The target is the mitotic spindle assembly checkpoint protein MAD2A from Schistosomatidae.

Target sequence: MSTETSSSISLKGSAELLTDYFFYALNSILYQRGIYPSASFKQNIKYDLSVLVTTDENLIKYLNVILNQVKNWLEDGSVHRLALIIKSVKTDEVLERWQFDMTTEKTDTSNSVGTKSLAQIQSEIQGVIRQIVASNTFLPVLNSSCTFELLVYADRNANVPTSWEETGPQFIVNSTEIKLRSISTTLHRVDHTVSYKRSI

Starting nanobody, numbered sequentially along the chain: QVQLVESGGGLVQAGGSLRLSCTASGRTDFYQRMAWFRQAPGKEREFLATVLWLSGSTYYMDSVKGRFTISRDKGKNTVYLQMDSLKPEDTAVYYCTARDFFSSGKDYWGQGTQVTVSS

Structure prediction before any mutation:
């Protein structure tokens, strides 16, 4: 009878796992918050959950462009935050902000990292996705048409694609903040926060 | 960067119709939305309508709802404004705008096209 041993995860494997998670997390937010029509999503099975994924090929391409760059920055430790900003079409006002704060726990590249099993990491991912799926129970109704933006916060000297433009901070006036569960791959940690404008 | 060229403006009698077009060029793959604004002499610019580029969802200000229709052709990177039941108060310079996902909320603006509605 053999004992199950902890597997280690590489920096590249951790970045791949997290950017796969971000793809499904972002899709789940866009679906649950009604940013795109529900009919434009299809069910997939991921993390032993039924998750919704957009069928719009241009949206998939956009998300992949962003997430491929985030993956590269996770591998070199230069990215700190990914934010999904929901804005009113009418007023251009920021109504809601989903924030993924990324921390790198760098150690010697040897075998001392990655004691957490892949199943444990996927269980943490499942927990956060369940919170996203339930988000309509704790977030205010978005009463008007909205758009979204993705903002990525990286080190000043990170390699930024030339097509990407720098912006100033986008904050919510009179906001309420809710912390969600965290994910750790042992090499990276993601902390989740959702903020929203309180109704007036 | 993104360049926007409007066309289709002109002179029309009250009750008539015009169709404006706006074609985007340059960086064309990742539009978030395109929109129409107008500005009458001595007045502030007025937002009229937008189309979300990926979904095709539309939003209209009450002042034009039911008379104006925004649509898009993704293959041509073109947005249209069909204007029906035109009134003299619709006389303005009409501007096309675009916002892409990488410009962080900045709009690109066309040069504008004049629409004049005679009584």
């Amino acid at each position: 009878m053999s004992t199950e041993t902890s597997s280690s995860i590489s920096l590249k494997g951790s970045a791949e796992l997290l950017t796969d998670y971000f793809f499904y997390a972002l899709n789940s937010i866009l679906y649950q918050r009604g940013i795109y029509p529900s009919a434009s999503f299809k069910q997939n099975i991921k993390y032993d959950l039924s998750v919704l994924v957009t069928t719009d090929e241009n949206l998939i391409k956009y998300l992949n462009v962003i997430l491929n760059q985030v993956k590269n920055w996770l591998e070199d430790g230069s990215v700190h935050r990914l934010a999904l900003i929901i804005k009113s079409v009418k007023t251009d006002e920021v109504l809601e902000r989903w924030q993924f704060d990324m921390t790198t726990e760098k150690t010697d590249t040897s075998n001392s990292v990655g004691t957490k099993s892949l199943a444990q990491i996927q269980s943490e991912i499942q927990g956060v996705i369940r919170q996203i799926v339930a988000s309509n129970t704790f977030l205010p109704v978005l009463n008007s048409s909205c758009t979204f933006e993705l903002l990525v916060y990286a080190d000043r000297n990170a390699n930024v694609p030339t097509s990407w433009e720098e912006t100033g901070p986008q904050f919510i006036v009179n906001s309420t903040e809710i912390k969600l569960r965290s994910i750790s791959t042992t090499l990276h940690r993601v902390d989740h926060t959702v903020s929203y404008k309180r109704s007036i | 960067q993104v360049q926007l060229v409007e066309s289709g403006g002109g002179l029309v009698q009250a009750g008539g119709s015009l169709r404006l077009s706006c074609t985007a060029s340059g960086r064309t793959d990742f539009y978030q939305r395109m929109a129409w604004f107008r500005q009458a002499p001595g007045k502030e610019r007025e937002f009229l309508a937008t189309v979300l580029w990926l979904s095709g969802s539309t939003y209209y200000m009450d002042s034009v709802k039911g008379r104006f229709t925004i649509s898009r052709d993704k293959g041509k990177n073109t947005v249209y404004l069909q204007m029906d039941s035109l009134k003299p108060e619709d006389t303005a310079v009409y501007y096309c705008t675009a916002r892409d996902f990488f410009s962080s909320g900045k709009d690109y603006w066309g040069q504008g096209t004049q629409v004049t509605v005679s009584s």

Every complex described here is a computed model, and every binding outcome is a prediction rather than a measurement.

The first step is F101I/S104H, in the binder's CDR3 loop. Phe101 rests against the target's Tyr62 and Phe148, and Ser104 against its Thr167. The model suggests that the pair leaves affinity far lower than before, so the starting design stays. The variant has no reliable pose to inspect. Branched isoleucine may be a poor replacement for a flat ring among aromatic neighbors, though the new histidine could also be responsible.

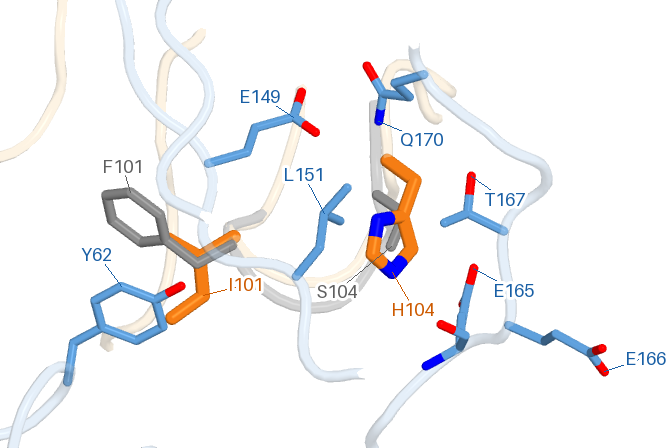
F101I/S104H overlaid on the earlier pose, with old side chains in gray, new ones in orange, and target residues including Tyr62 and Thr167 in blue. The close-ups each come from a single predicted structure, whose polar contacts are dashed; a bond that most other predictions lack is treated as absent in the text.

Next comes Q32H/F101W, which enlarges that same ring and replaces the binder's Gln32, a residue that touches target Thr147 and hydrogen-bonds to the backbone of Phe148. This appears to impair predicted binding severely and is dropped. No convincing complex forms in the model. Tryptophan may be too large here, or histidine may be unable to reproduce glutamine's hydrogen bond.

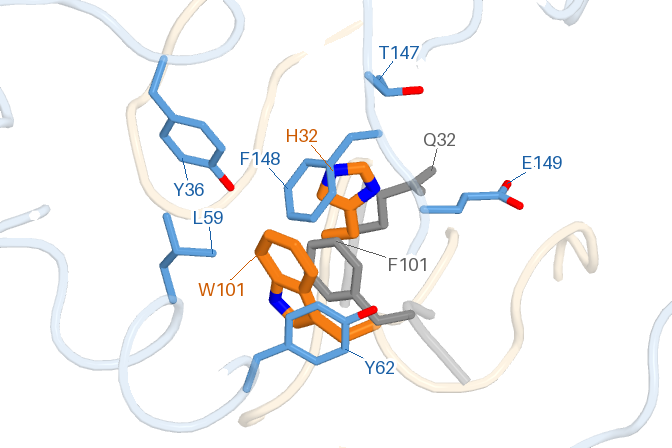
Q32H/F101W beside target Tyr62, Thr147 and Phe148.

S55G/S104P replaces two binder serines: Ser55 in CDR2, which lies against target Tyr36 and Pro37, and Ser104, beside target Thr167. In silico, the pair should raise affinity, and it becomes the best design so far.

Gly55 only grazes target Asp56, but Pro104 fits against the target's Glu149, Leu151 and Thr167, with a backbone hydrogen bond to that threonine. Nearby, binder Arg99 gains a salt bridge to Glu149, and binder Ser103 now touches and hydrogen-bonds to target Glu165. Proline plausibly adds nonpolar surface while steadying the loop, although the glycine may contribute too.

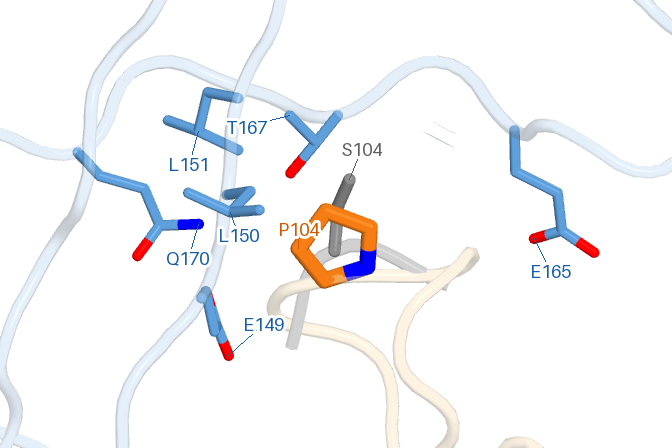
S104P among target Glu149, Leu151, Glu165 and Thr167.

S103N/G105D alters both neighbors of that proline. Ser103 has its hydrogen bond to target Glu165, while the backbone of Gly105 bonds to target Glu149. Predicted affinity is far lower than for the best design so far, and the pair is set aside. The model cannot place the variant with confidence. An aspartate near a glutamate, or the loss of glycine's flexibility, may be costly in this particular design.

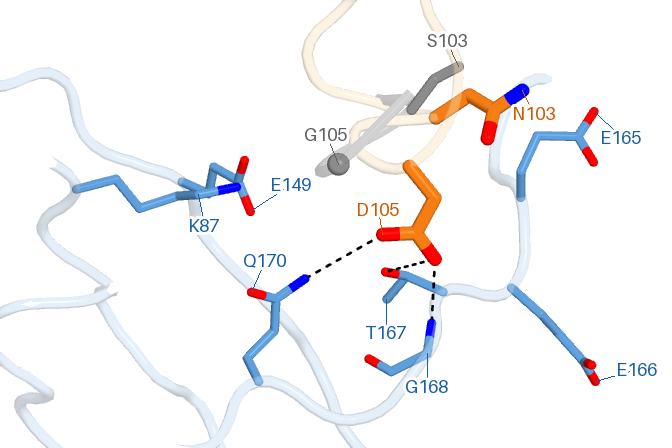
S103N/G105D with target Glu149, Glu165 and Thr167.

L54F/G55S/F101Y/S103D spans two loops. In CDR2, Leu54 contacts target Tyr36, Asp56 and Leu59, and Gly55 skims Asp56. In CDR3, Phe101 meets target Tyr62 and Phe148, and Ser103 meets Glu165. The variant shows greatly reduced binding in the model and is discarded. Its pose is uncertain, but placing Asp103 beside an acidic target residue is one suspect, and adding a hydroxyl to the ring at 101 is another.

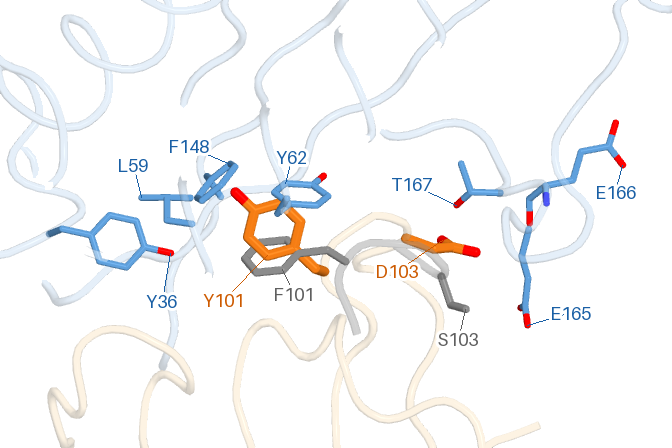
F101Y and S103D overlaid on the earlier pose, near target Tyr62, Phe148 and Glu165.

T28I/L54F/S57N/F101H revisits the binder's Leu54 and Phe101. It also changes Thr28, which has no lasting target contact, and Ser57, which just brushes target Pro37. This variant is predicted to leave the binder better able to bind, and all four substitutions carry forward.

Phe54 now lies against target Tyr36, Asn58, Leu59 and Tyr62. Asn57 rests on target Pro37 and hydrogen-bonds to the backbone of Ile35. His101 keeps the old ring's partners, and Ile28 still makes no steady contact. Elsewhere, binder Leu52 picks up target Tyr36, while binder Arg27 and Tyr108 lose hydrogen bonds to the target's Ser163 backbone and Glu165, respectively. A closer CDR2 fit probably outweighs those losses, but no single substitution can claim the gain.

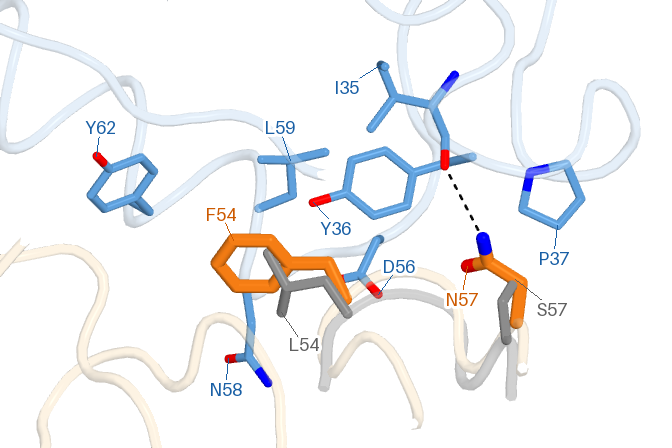
L54F and S57N with target Ile35, Tyr36, Pro37, Leu59 and Tyr62.

In Q32Y/L52I/Y59F/R99G, all four original residues touch the target. Gln32 bonds to the target's Phe148 backbone, Leu52 meets its Tyr36 and Thr147, Tyr59 covers its Val89, Lys90 and Ser145, and Arg99 forms salt bridges with its Asp92 and Glu149 despite the nearby Lys87. The model suggests that affinity ends up much lower, so none is kept. No dependable pose emerges. Glycine cannot replace arginine's salt bridges, which is a likely cost, though the other changes cloud the picture.

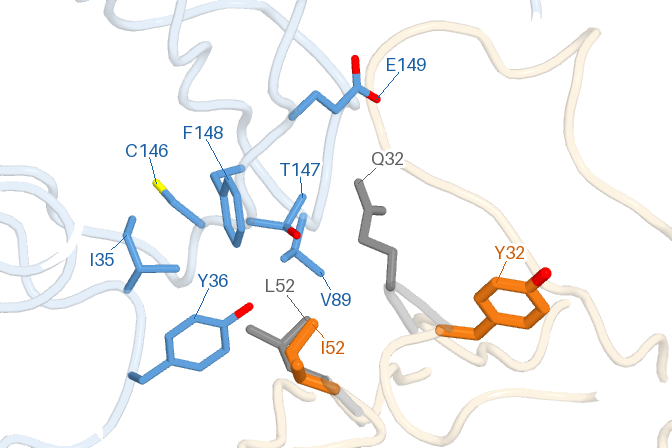
Q32Y and L52I overlaid on the earlier pose, near target Tyr36, Thr147 and Phe148.

F30M/F54E swaps two binder rings that meet a target helix. Phe30 lies along Lys61, Tyr62 and Val65, and Phe54 along Asn58, Leu59 and Tyr62. The pair appears to weaken modeled binding sharply and is rejected. The binder finds no clear position, perhaps because glutamate puts a water-loving charge where a nonpolar ring sat. Flexible methionine may also cover the helix less well.

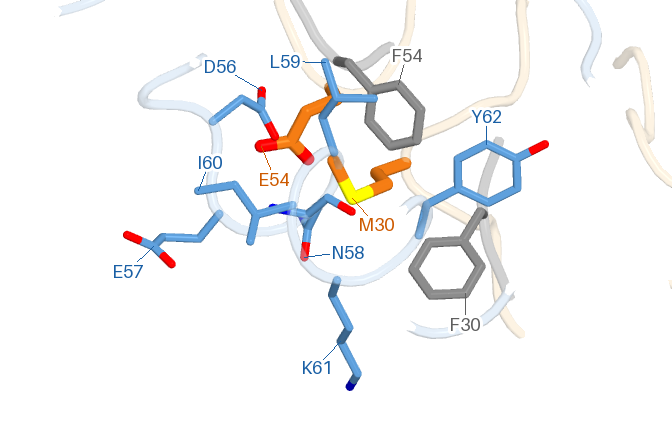
F30M/F54E overlaid on the earlier pose, along target Asn58, Leu59, Lys61 and Tyr62.

The next step is Y31I/N57S/H101Y/S103N. Binder Tyr31 has no steady partner, while Asn57 engages target Ile35 and Pro37, His101 touches target Tyr62 and Phe148, and Ser103 touches target Glu165. In silico, the set should lower affinity a great deal, and it is not retained.

Ser57 loses the backbone hydrogen bond and hardly reaches Pro37. Tyr101 keeps its neighbors, adds target Leu59, and hydrogen-bonds to target Tyr36 and Tyr62. Ile31 and Asn103 behave much like their predecessors. Elsewhere, binder Asp29 and Arg33 gain contacts, but Phe30 loses target Val65, Arg33 loses target Val89, and Leu52 loses target Tyr36. The longer tyrosine may nudge the interface out of register, though these mixed changes do not fully explain so large a drop.

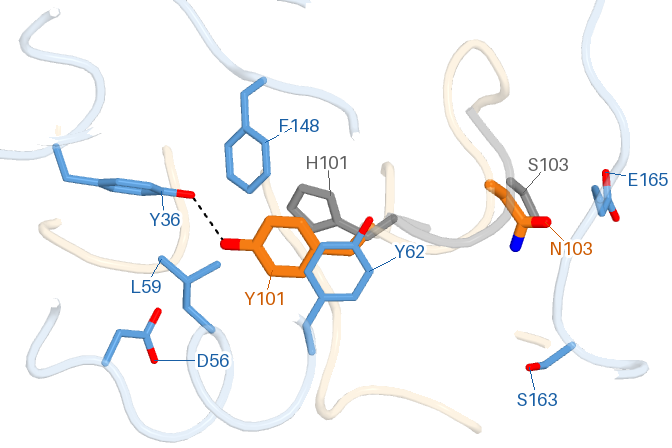
H101Y and S103N with target Tyr36, Tyr62, Phe148 and Glu165.

R33H/Y59P changes two binder residues at the target's Val89 loop. Arg33 hydrogen-bonds to the Val89 backbone, and Tyr59 lies across Val89, Lys90 and Ser145. Computed affinity falls far below that of the best design so far, which stays in place. There is no trustworthy pose, but histidine has less reach than arginine, and proline both removes a broad ring and may distort the binder's backbone.

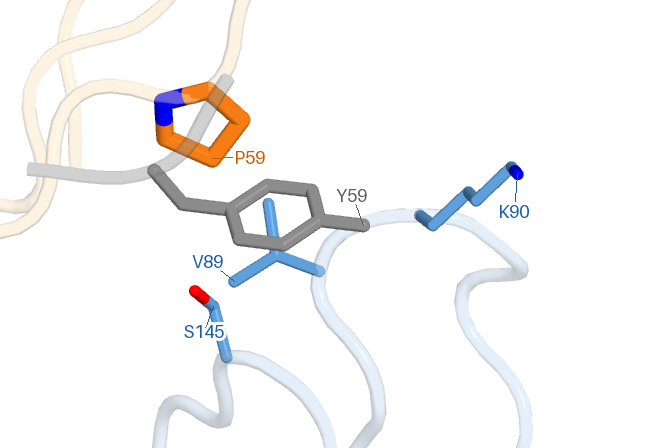
Y59P beside target Val89, Lys90 and Ser145.

F54I/P104S replaces the binder ring that touches target Tyr36, Asn58, Leu59 and Tyr62, along with the proline that touches target Glu149, Leu151 and Thr167. The variant shows much weaker predicted binding and is dropped. Ile54 picks up target Asp56 but no longer reaches Tyr62, and Ser104 retains only Thr167. Binder Leu52, Asn57 and Ser103 also lose interactions, suggesting that the phenylalanine, the proline or both help seat their neighbors.

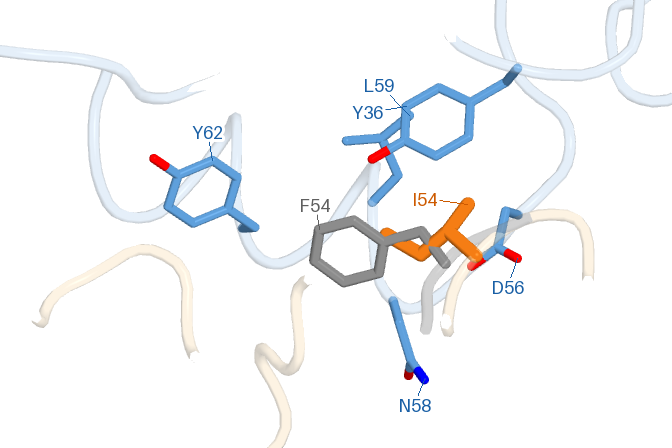
F54I among target Tyr36, Asp56, Asn58, Leu59 and Tyr62.

F54S/Y59K/F102R/K106H alters the binder's Phe54 and Tyr59 together with two CDR3 residues. Phe102 nestles among target Tyr62, Val65, Ile66 and Trp164 and bonds backbone to backbone with Glu165, while Lys106 forms a salt bridge with that glutamate. The variant is expected to be far less able to bind and goes no further. Its placement is unresolved. Exchanging three aromatic rings for polar or charged groups probably strips away much of the nonpolar contact.

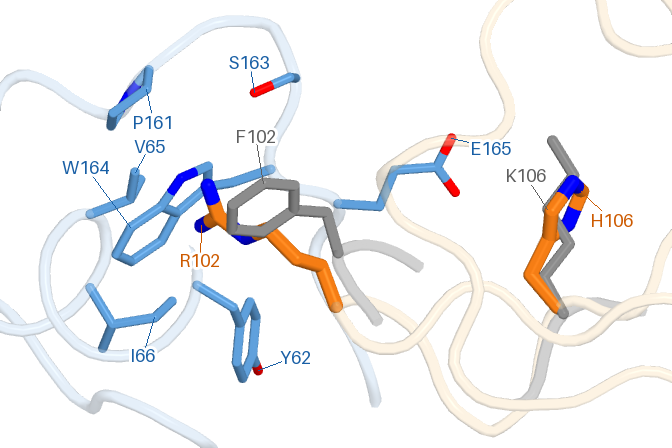
F102R and K106H overlaid on the earlier pose, near target Tyr62, Val65, Trp164 and Glu165.

S103N/G105D now comes up again, on a design in which Ser103 touches target Glu165 and Gly105 only just reaches target Glu149. The model suggests that the pair leaves affinity higher than before, making this the best design so far.

The contacts do not explain the gain: Asn103 still touches Glu165, Asp105 sits near the like-charged Glu149, and binder Thr50 loses its packing against target Val89. One possibility is that the old residues, which made hydrogen bonds when this pair was first tried, now have less to lose. Identical substitutions can fare very differently once the surrounding sequence changes.

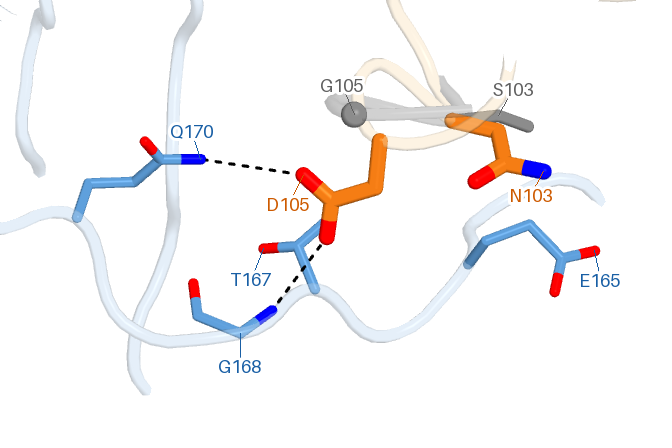
S103N/G105D with target Glu165, Thr167, Gly168 and Gln170.

F30N/R33H/R99E/F102W affects several parts of the interface. Binder Phe30 and Phe102 both lean on target Tyr62 and Val65, Arg33 bonds to the target's Val89 backbone, and Arg99 pairs with target Asp92. The combination appears to damage predicted binding badly and is abandoned. With no secure pose, the cause stays open. Glu99 would be expected to repel Asp92, Asn30 gives up a nonpolar ring, and Trp102 may crowd its site.

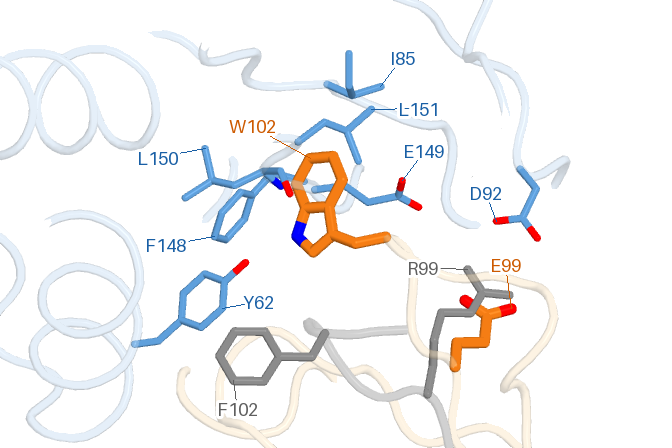
R99E and F102W overlaid on the earlier pose, with target Tyr62, Asp92, Phe148 and Glu149.

Y59R/D105E replaces the binder tyrosine lying over target Val89, Lys90 and Ser145, and lengthens the acidic side chain near target Glu149. In silico, this should lower affinity steeply, so neither change stays. The model settles on no firm arrangement. Either substitution could bring like charges together, Arg59 with the target's Lys90 or Glu105 with its Glu149.

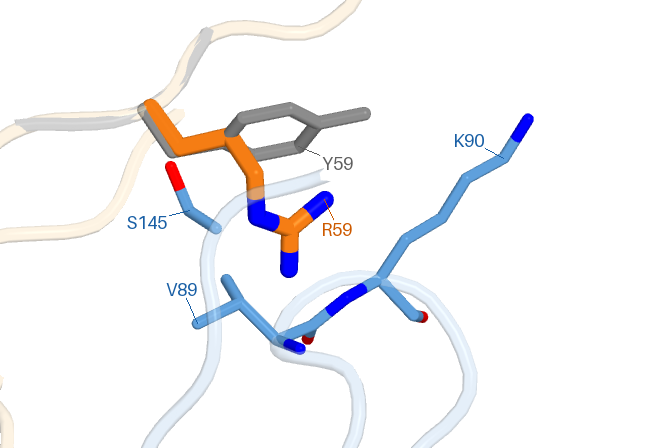
Y59R overlaid on the earlier pose, beside target Val89, Lys90 and Ser145.

F54L/F102M exchanges two binder rings for other nonpolar side chains. Both rings touch target Tyr62, with Phe54 now also reaching Phe148 and Phe102 meeting Val65, Ile66 and Trp164. Predicted affinity is much lower than for the best design so far, and both phenylalanines remain. No reliable complex is available, but greasiness alone seems insufficient. Leucine served at 54 in earlier designs, which casts some suspicion on Met102 without isolating it.

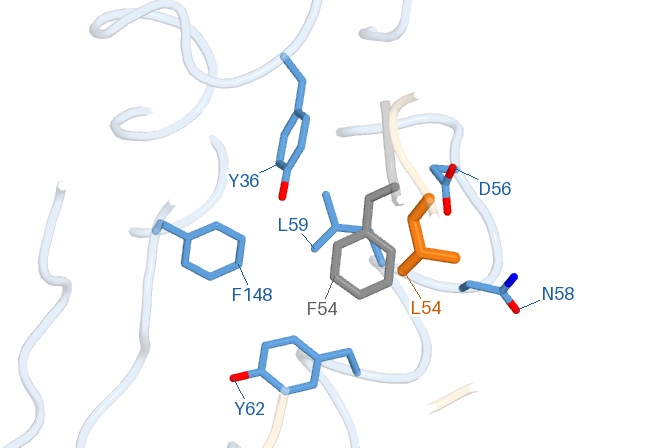
F54L overlaid on the earlier pose, among target Tyr36, Leu59, Tyr62 and Phe148.

T50W/N57L changes the binder's Thr50, in glancing contact with target Val89, and Asn57, which bonds to the target's Ile35 backbone and rests on Pro37. The variant is predicted to leave the binder far less able to bind and is not adopted. Its pose is again uncertain. Leucine's side chain cannot make asparagine's hydrogen bond, and there may be no room for tryptophan at 50.

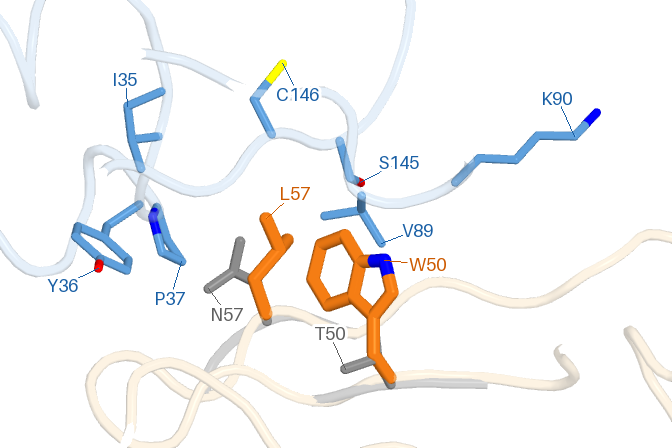
T50W/N57L with target Ile35, Pro37, Val89 and Lys90.

The best design overall comes from the second S103N/G105D step. It carries T28I/L54F/S55G/S57N/F101H/S103N/S104P/G105D, has a confidently modeled interface, and is predicted to bind far better than the starting nanobody.

Final sequence: QVQLVESGGGLVQAGGSLRLSCTASGRIDFYQRMAWFRQAPGKEREFLATVLWFGGNTYYMDSVKGRFTISRDKGKNTVYLQMDSLKPEDTAVYYCTARDHFNPDKDYWGQGTQVTVSS

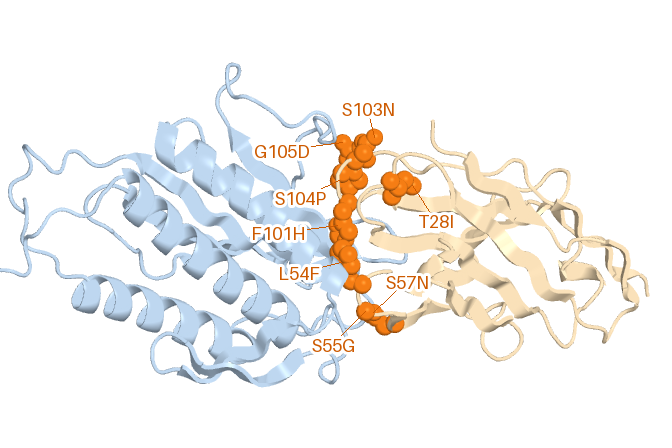
The whole final complex, with the target in pale blue, the binder in pale orange, and side chains that differ from the start as orange spheres.

For this target, the predictions favor a cluster of rings around its Tyr62: phenylalanines at binder positions 30, 54 and 102, and histidine or phenylalanine at 101. They also favor proline at 104 and a tyrosine at 59 to cover the target's Val89 and Lys90. Polar side chains complete the fit, with binder Gln32, Arg33 and Asn57 bonding to the target backbone at Phe148, Val89 and Ile35, respectively, and binder Arg99 pairing with target Asp92.

The predictions disfavor variants that trade those rings for charged or nonaromatic side chains, enlarge 101 to tyrosine or tryptophan, remove the backbone hydrogen bonds, or give up the positive charge at 99. Because every step changes several residues, these preferences are inferred from combinations, and some depend on context: the binder's Asn103 and Asp105 are favored only once T28I/L54F/S57N/F101H is in place.